# Side-chain replacements in an antibody Fv against a Prevotella DUF3791 protein

The target was a DUF3791 domain-containing protein from an unclassified Prevotella, possibly a single domain of it: MIVNKNQLGRTLLQRFVEDTKVDMQVAMRFFYNSDFYASLQEESVNEDLDMLYSQFLHEFECAIATS

The starting binder was an antibody Fv: VH: QVQLQQSGAELVKPGASVKLSCKASGYTFTNREMQWVKQRPGQGLEWIGEIFPSEGVTNYNQKFKGKATLTVDTSSSTAYMQLSSLTSEDSAVYYCANMYDEFDYWGQGTTLTVSS VL: DVVMTQTPLSLPVSLGDQASISCRSSQSVQLAPSVHLLHWYLQKPGQSPKLLIYKASNRASGVPDRFSGSGSGTDFTLKISRVEAEDLGVYFCSQSLANPITFGGGTKLEIK

A model of the two together, with the target as the first chain:
């Protein structure tokens, strides 16, 4: 059960690391410095987790695709 | 405009502890990590560790575990680093910094002198 | 720890010269095919470090286009096409792929 923004963040990070195998410390730096995290609101804990994850993952995919 | 304002120079005796501060302004403090870096004259730069202010989670360079303790006060947008059991090897300039891609801002540095 | 080795340690130049600084890491700093977590800083006397280049080749905001970064894997280069007086100081590379974050030993760019 997700009850706050911090718990939501840890859930998204865990899923991200499991899916991508990015090292957790690198993932934490990306997540906590992301535009996604900056726009994340406390009420987001009640939103669709898959949608939120897709938004974060899109930001990461764009970042690693740039040249 | 982003600004990291560090506390003033410290002159302390061996064996003491000191707590350095870094006050952030110009951005939402809990949205960015805070990192700490040590610079001794002629010795280059050493990463001490980082703290994620929203959760207070820390990662330390193993070299500084037991020496440095990183904390934050989110209500005042201030990061702290406590250095314990000071020796002359701790004499240095200490920086707080955001160090992530283009979001890269450094405090002005705090000079710590450990002298008997 | 990832060791960052810079060469040269000191680089005397005349104004207007091209300058080239090398940074070699003891292991790869590549996160993805086009992403290397290798960064360049300039520290002028009495100042804190200032970011010049992030992710090997991206100029930070306000950095003149005479600065360019290149390289991949373990070998990276910072080039200054025409050195100006404001470019003098100590240059550091750093990597952020592996903990601890580590820095090169520095290259002092100075006038002959």
């Amino acid at each position: 059960m997700i009850v706050n923004k911090n718990q939501l963040g840890r859930t998204l990070l865990q899923r991200f690391v499991e899916d991508t195998k990015v090292d957790m410390q690198v993932a934490m730096r990306f997540f906590y410095n992301s535009d996604f995290y900056a726009s994340l609101q406390e009420e987001s804990v009640n939103e669709d987790l898959d949608m939120l994850y897709s938004q974060f993952l899109h930001e990461f995919e764009c970042a690693i695709a740039t040249s | 405009q982003v600004q990291l304002q560090q506390s003033g120079a410290e002159l302390v005796k061996p064996g003491a502890s000191v707590k350095l501060s870094c006050k952030a302004s110009g951005y939402t403090f809990t949205n960015r990590e805070m990192q700490w870096v040590k610079q001794r004259p002629g010795q280059g730069l050493e990463w001490i560790g980082e703290i994620f202010p929203s959760e207070g989670v820390t990662n330390y360079n193993q070299k500084f575990k037991g020496k440095a303790t990183l904390t934050v006060d989110t209500s005042s947008s201030t990061a702290y680093m406590q250095l314990s059991s000071l020796t002359s090897e701790d004499s240095a300039v200490y920086y707080c910094a955001n160090m992530y891609d283009e979001f890269d801002y450094w405090g002005q540095g705090t000079t710590l002198t450990v002298s008997s | 720890d990832v060791v960052m080795t810079q060469t040269p340690l000191s680089l005397p130049v005349s104004l207007g010269d091209q300058a080239s600084i090398s940074c070699r890491s003891s292991q790869s700093v590549q996160l993805a095919p086009s992403v290397h977590l290798l960064h360049w800083y300039l520290q002028k006397p009495g100042q804190s470090p200032k970011l010049l280049i992030y992710k090997a080749s991206n100029r930070a905001s306000g950095v003149p286009d005479r600065f360019s970064g290149s390289g991949s894997g373990t070998d990276f280069t910072l080039k200054i096409s025409r050195v100006e007086a404001e470019d003098l100081g100590v240059y550091f590379c750093s990597q952020s792929l592996a903990n601890p974050i580590t820095f090169g030993g520095g290259t002092k760019l100075e006038i002959k």

The site was largely helical. In the starting complex, target R29 formed a salt bridge with VH E50 and hydrogen bonds with VL S96 and N99, while VH F52 and Y100 lay against it. VH loops also reached target N6, R10, M28, Y32, N33 and Y37, and the first VL loop met target I64.

All structures and outcomes were computed rather than measured, so every effect on binding is a prediction. Each round modified the best design so far, called the template. Numbering is sequential along each chain, and binder residues carry the label VH or VL.

## Round 1

Relative to the template, VH R32→G, VH S54→G and VL N99→L made the Fv a far poorer predicted binder. The original side chains had hydrogen-bonded to the target, at the N33 backbone, at Y37, and at Q25 and R29, respectively. Glycine and leucine cannot supply such bonds, but no reliable complex emerged to show which loss mattered.

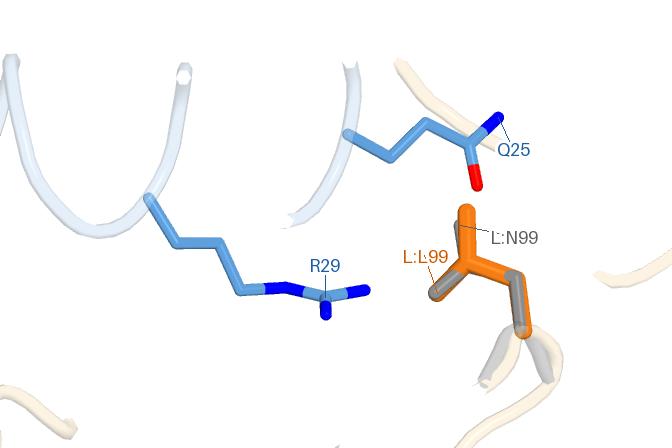
VL N99→L is overlaid on the template's pose near target Q25 and R29, with the old side chain gray, the new one orange and target residues blue. Throughout, dashed lines are the polar contacts of just the one model drawn; the text goes by what most predictions agree on, which may be fewer bonds.

## Round 2

The variant with VH E55→D, VH F103→H and VL N99→D was predicted to bind far less strongly than the template, and could not be placed with confidence. VH E55 had paired with target R10 and VL N99 with target Q25 and R29, whereas VH F103 had no stable contact. Disturbed polar bonding or an altered loop shape could have been responsible.

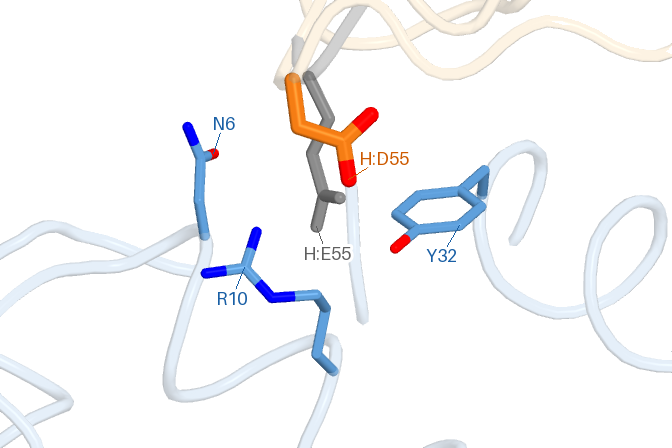
VH E55→D is shown with target N6, R10 and Y32.

## Round 3

VH T30→I appeared inconsequential for modeled binding. Threonine had only grazed target Y37, and isoleucine made no lasting contact, so the added hydrophobic surface apparently found no partner. The replacement was not kept.

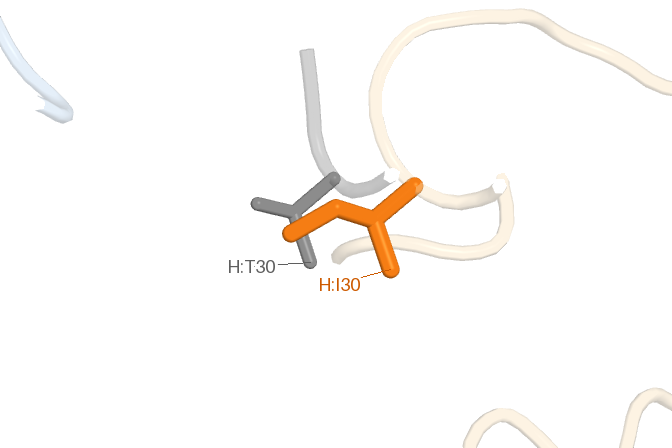
VH T30→I is shown, with no target residue near enough to draw.

## Round 4

When VL I101→L was modeled, the stability of the complex was essentially unaffected. Isoleucine had rested against target R29, which leucine only brushed, and VH N59 lost its contact with target Q25. These packing details seemed to matter little, and the template was retained.

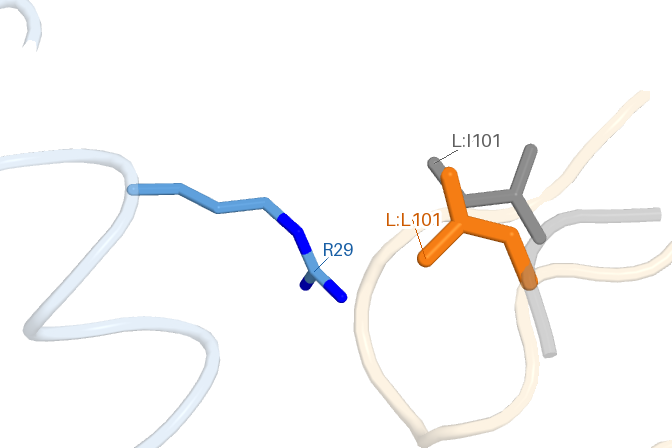
VL I101→L is shown beside target R29.

## Round 5

The model suggested that VH R32→F left affinity far lower than before. Arginine had donated a hydrogen bond to the backbone of target N33, and with phenylalanine no dependable binding mode was found. This single replacement implied that the position needed a flexible donor, a positive charge or both.

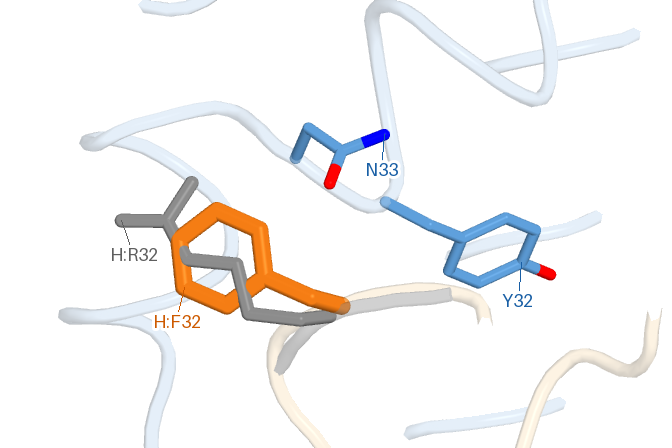
VH R32→F is overlaid on the template's pose near target Y32 and N33.

## Round 6

Together, VH N31→F, VH Y100→G and VL A32→M made the Fv a much poorer predicted binder, with no well-defined position on the target. VH N31 had touched target A38, and VL A32 target I64. Glycine removed the ring that had covered target R29, F30 and N33, a plausible cause, although crowding by the two larger residues could also have contributed.

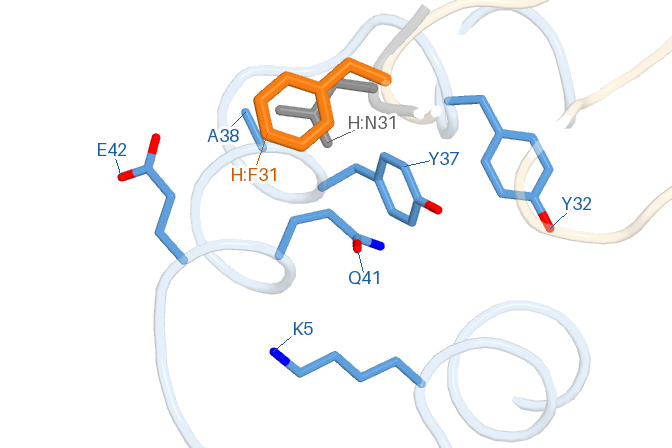
VH N31→F is shown with target K5, Y32, Y37, A38, Q41 and E42.

## Round 7

The variant with VH E33→S, VH Y100→H and VL L37→W was predicted to bind about as strongly as the template and was not adopted. VH S33 hydrogen-bonded to target N33 through both backbone and side chain, while VH H100 touched that residue but not target R29 or F30. VL W37 lost leucine's faint contact with target V26. Hydrogen bonds from VH E55 to target Y32 and from VL S34 to target I64 also disappeared. Gains and losses may have canceled.

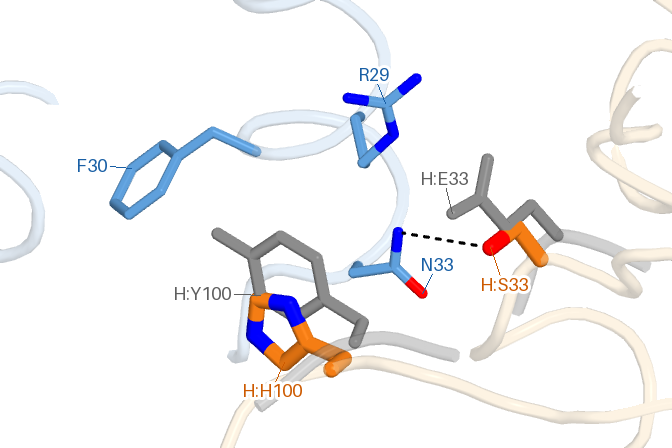
VH Y100→H and VH E33→S are shown with target R29, F30 and N33.

## Round 8

Placed in the template, VH F52→Y, VH E55→Q and VL A32→I appeared unfavorable to computed binding. VH Y52 still met target M28 and Y32, but it no longer packed against target R29, and neither did VH E33 or E50. Neutral VH Q55 exchanged the salt bridge and the hydrogen bond to target Y32 for hydrogen bonds to target N6, R10 and Y37. VL I32 stayed against target I64. Looser packing or the lost charge may have explained the decline.

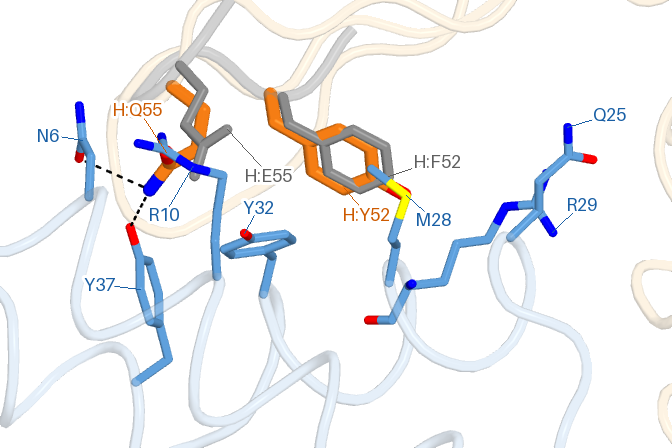
VH E55→Q and VH F52→Y are shown with target residues including N6, R10, M28, R29, Y32 and Y37.

## Round 9

When VH F52→K, VH Y100→K and VL S34→I were modeled, the complex was greatly destabilized, and its arrangement became uncertain. Both aromatic rings beside target R29 had become positive side chains, which would be expected to repel it. Isoleucine also removed the hydroxyl that had bonded to the target I64 backbone. The effects could not be separated.

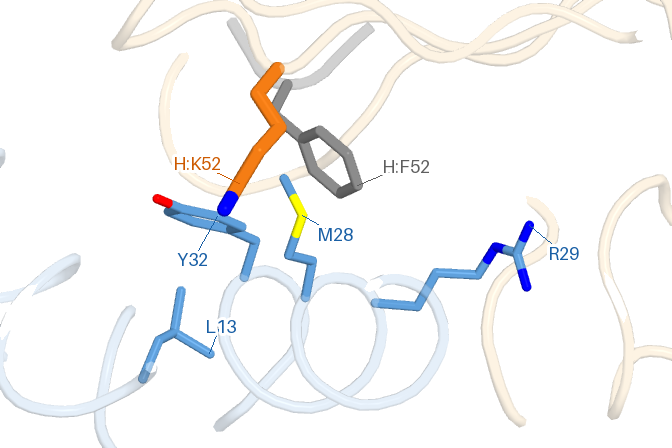
VH F52→K is overlaid on the template's pose near target L13, M28, R29 and Y32.

## Round 10

The model suggested that VH F52→Y, VH S54→A and VL L31→K left affinity much lower than before, and it gave no trustworthy complex. Alanine lacked the hydroxyl that had bonded to target Y37, and lysine brought a charge to a position that had skimmed hydrophobic target V26 and I64. VH Y52 again accompanied a decline, as in round 8, but neither round isolated it.

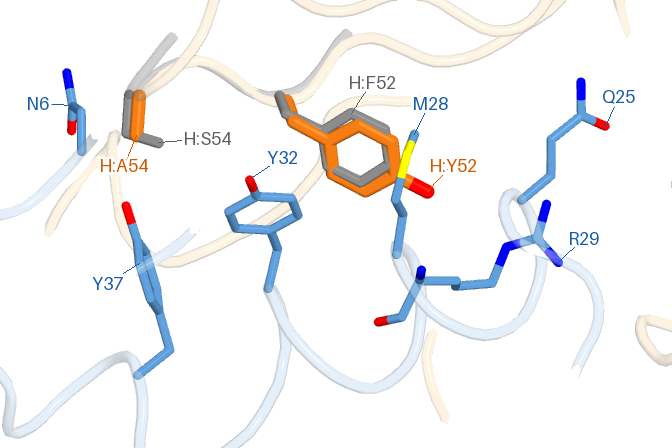
VH F52→Y and VH S54→A are shown with target N6, Q25, M28, R29, Y32 and Y37.

## Round 11

Relative to the template, VH R32→W, VL V35→A and VL N99→H made the Fv a far poorer predicted binder. Its contacts could not be resolved. An aromatic residue at VH 32 may have sufficed, given round 5. However, alanine also offered less surface to target I64, and histidine may have fitted poorly between target Q25 and R29.

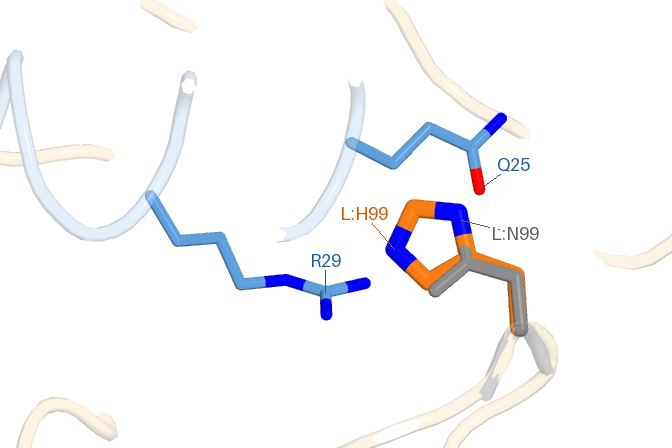
VL N99→H is overlaid on the template's pose near target Q25 and R29.

## Round 12

The VH Y100→P variant was predicted to bind far less strongly than the template, and it settled into no convincing orientation. Proline could not reproduce the broad contact of tyrosine with target R29, F30 and N33. Its constrained backbone may also have distorted the third VH loop.

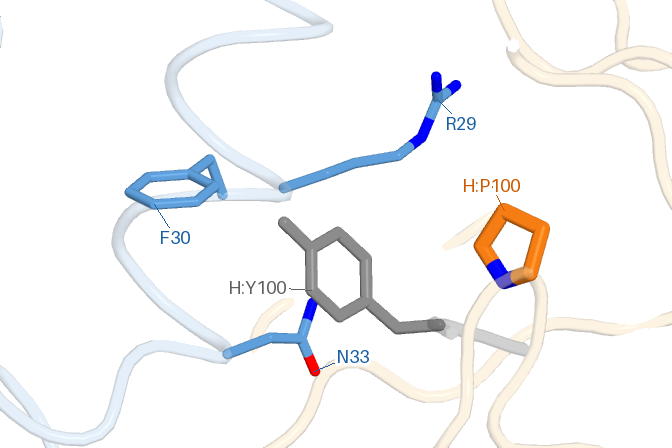
VH Y100→P is overlaid on the template's pose near target R29, F30 and N33.

## Round 13

In combination, VH R32→K, VH E55→D and VH V57→I appeared favorable to modeled binding. Lysine preserved the hydrogen bond to the target N33 backbone. Aspartate kept the salt bridge with target R10 and the contact with target N6, but not those with target Y32. Isoleucine lay against target M28, as valine had.

Each replacement conserved chemistry while changing size, which may have refined the fit, although the contacts did not explain the gain. All three were carried into the new template.

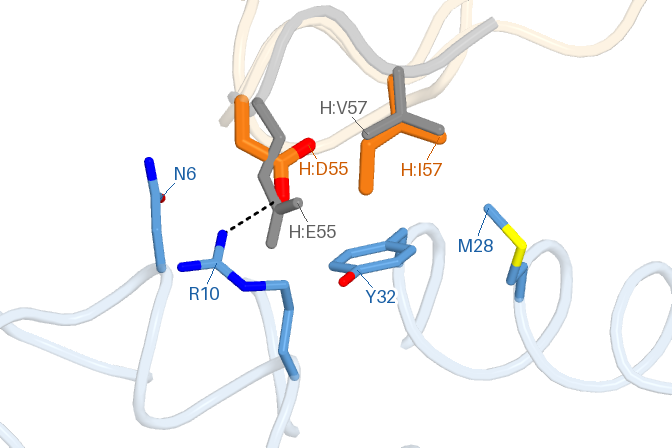
VH E55→D and VH V57→I are shown with target N6, R10, M28 and Y32.

## Round 14

When VH Y100→Q was modeled, the complex was destabilized. Glutamine still reached target R29 and N33 and added a hydrogen bond to the latter. However, contact with target F30 vanished, as did the bond from VH K32 to the target backbone. The new polar interaction apparently did not repay those losses.

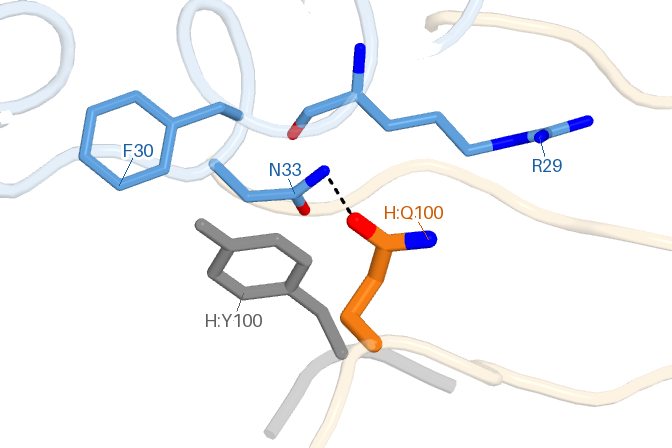
VH Y100→Q is shown with target R29, F30 and N33.

## Round 15

The model suggested that VH K32→Y left affinity far lower than before. Lysine had bonded to the target N33 backbone, and the variant yielded no credible complex. Since tyrosine can also donate a hydrogen bond, a donor alone seemed insufficient. The charge or flexibility shared by arginine and lysine probably mattered.

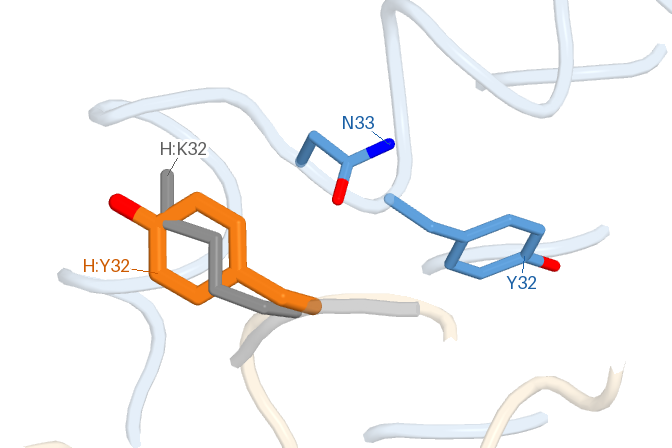
VH K32→Y is overlaid on the template's pose near target Y32 and N33.

## Round 16

VH I57→F made the Fv a roughly equivalent predicted binder. Phenylalanine took over the contact with target M28, while the VH E33 backbone lost a hydrogen bond to target N33. The position seemed to tolerate more hydrophobic bulk without benefiting from it, and isoleucine stayed.

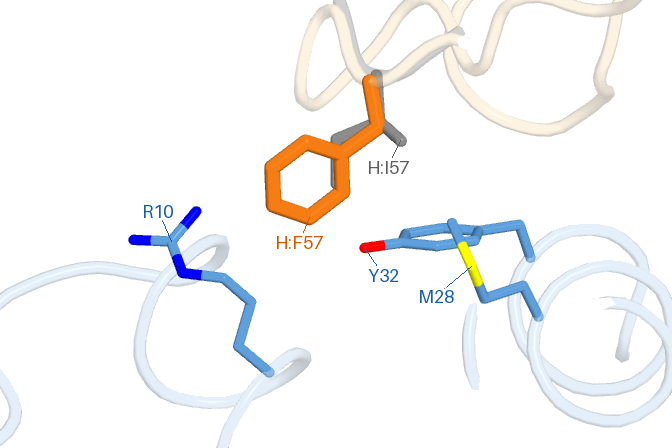
VH I57→F is shown with target R10, M28 and Y32.

## Round 17

The VH E33→S variant was predicted to bind more strongly than the template and succeeded it. Serine maintained the backbone and side-chain hydrogen bonds to target N33. Packing against target R29 was lost here and at VH E50, while VH I57 gained contact with target Y32.

A small neutral residue may have satisfied target N33 without the cost of burying a carboxylate. The same replacement had brought no net gain in round 7, where its companions or the earlier template could have masked a benefit.

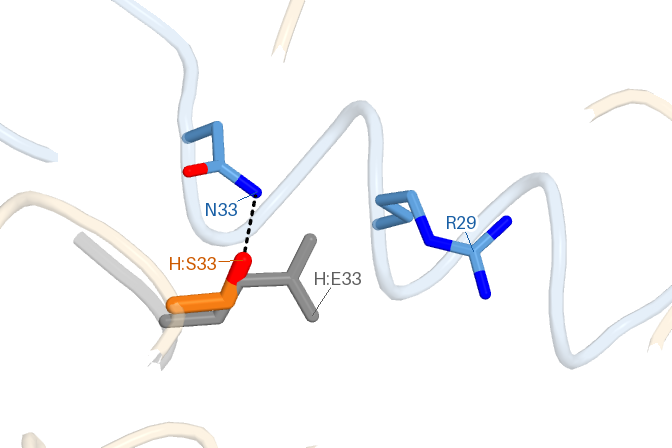
VH E33→S is shown with target R29 and N33.

## Round 18

VH F52→V appeared to have little consequence for computed binding and was not kept. Valine retained contact with target Y32 but not M28 or R29, and VH D55 disengaged from target Y32. New hydrogen bonds from VH T30 and N31 to target Q41, and contact between VH I57 and target R10, may have compensated.

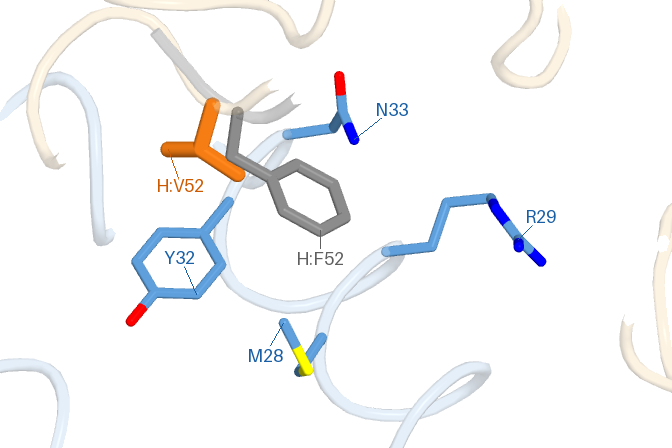
VH F52→V is shown with target M28, R29, Y32 and N33.

## The resulting design

The best design overall came from round 17: VH: QVQLQQSGAELVKPGASVKLSCKASGYTFTNKSMQWVKQRPGQGLEWIGEIFPSDGITNYNQKFKGKATLTVDTSSSTAYMQLSSLTSEDSAVYYCANMYDEFDYWGQGTTLTVSS VL: DVVMTQTPLSLPVSLGDQASISCRSSQSVQLAPSVHLLHWYLQKPGQSPKLLIYKASNRASGVPDRFSGSGSGTDFTLKISRVEAEDLGVYFCSQSLANPITFGGGTKLEIK

It carried VH R32→K, E33→S, E55→D and V57→I, with VL unchanged. It was predicted to bind far better than the starting Fv, and its interface was modeled with confidence.

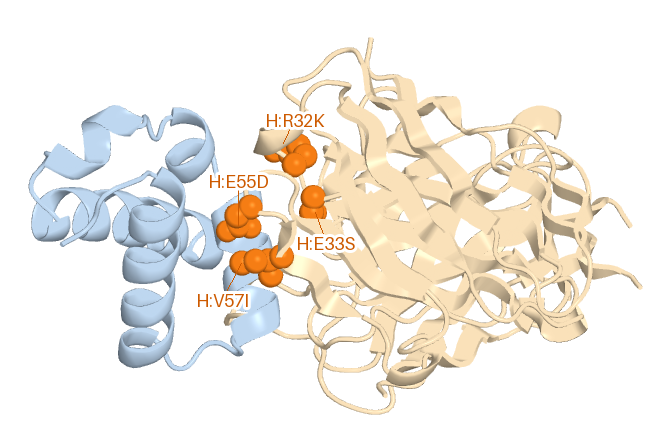
The whole final complex is shown with the target pale blue, the binder pale orange and side chains that differ from the start as orange spheres.

## What the predictions favored

Around target N33, the predictions favored a flexible, positive side chain at VH 32, a small hydrogen-bonding serine at VH 33, and tyrosine at VH 100, which also spanned target R29 and F30. Target R29 remained held by acidic VH E50, the VL S96 backbone and the VL N99 amide. VH S54 bonded to target Y37, and nonpolar VL L31, A32 and V35 covered target I64. The binder residues in these last three groups were never tested individually.

The favored design also had an acid at VH 55 and a hydrophobic residue at VH 57, against target M28. VH D55 finally engaged target N6 and Y32 without the R10 salt bridge, so that pairing appeared dispensable. VH 30, VH 52, VH 57 and VL 101 each tolerated a nonpolar replacement.

The predictions argued most clearly against aromatic residues at VH 32 and against proline or, less severely, glutamine at VH 100. Replacing VL N99 or VH S54, or placing lysines beside target R29, also looked unfavorable, though only on the evidence of combined replacements.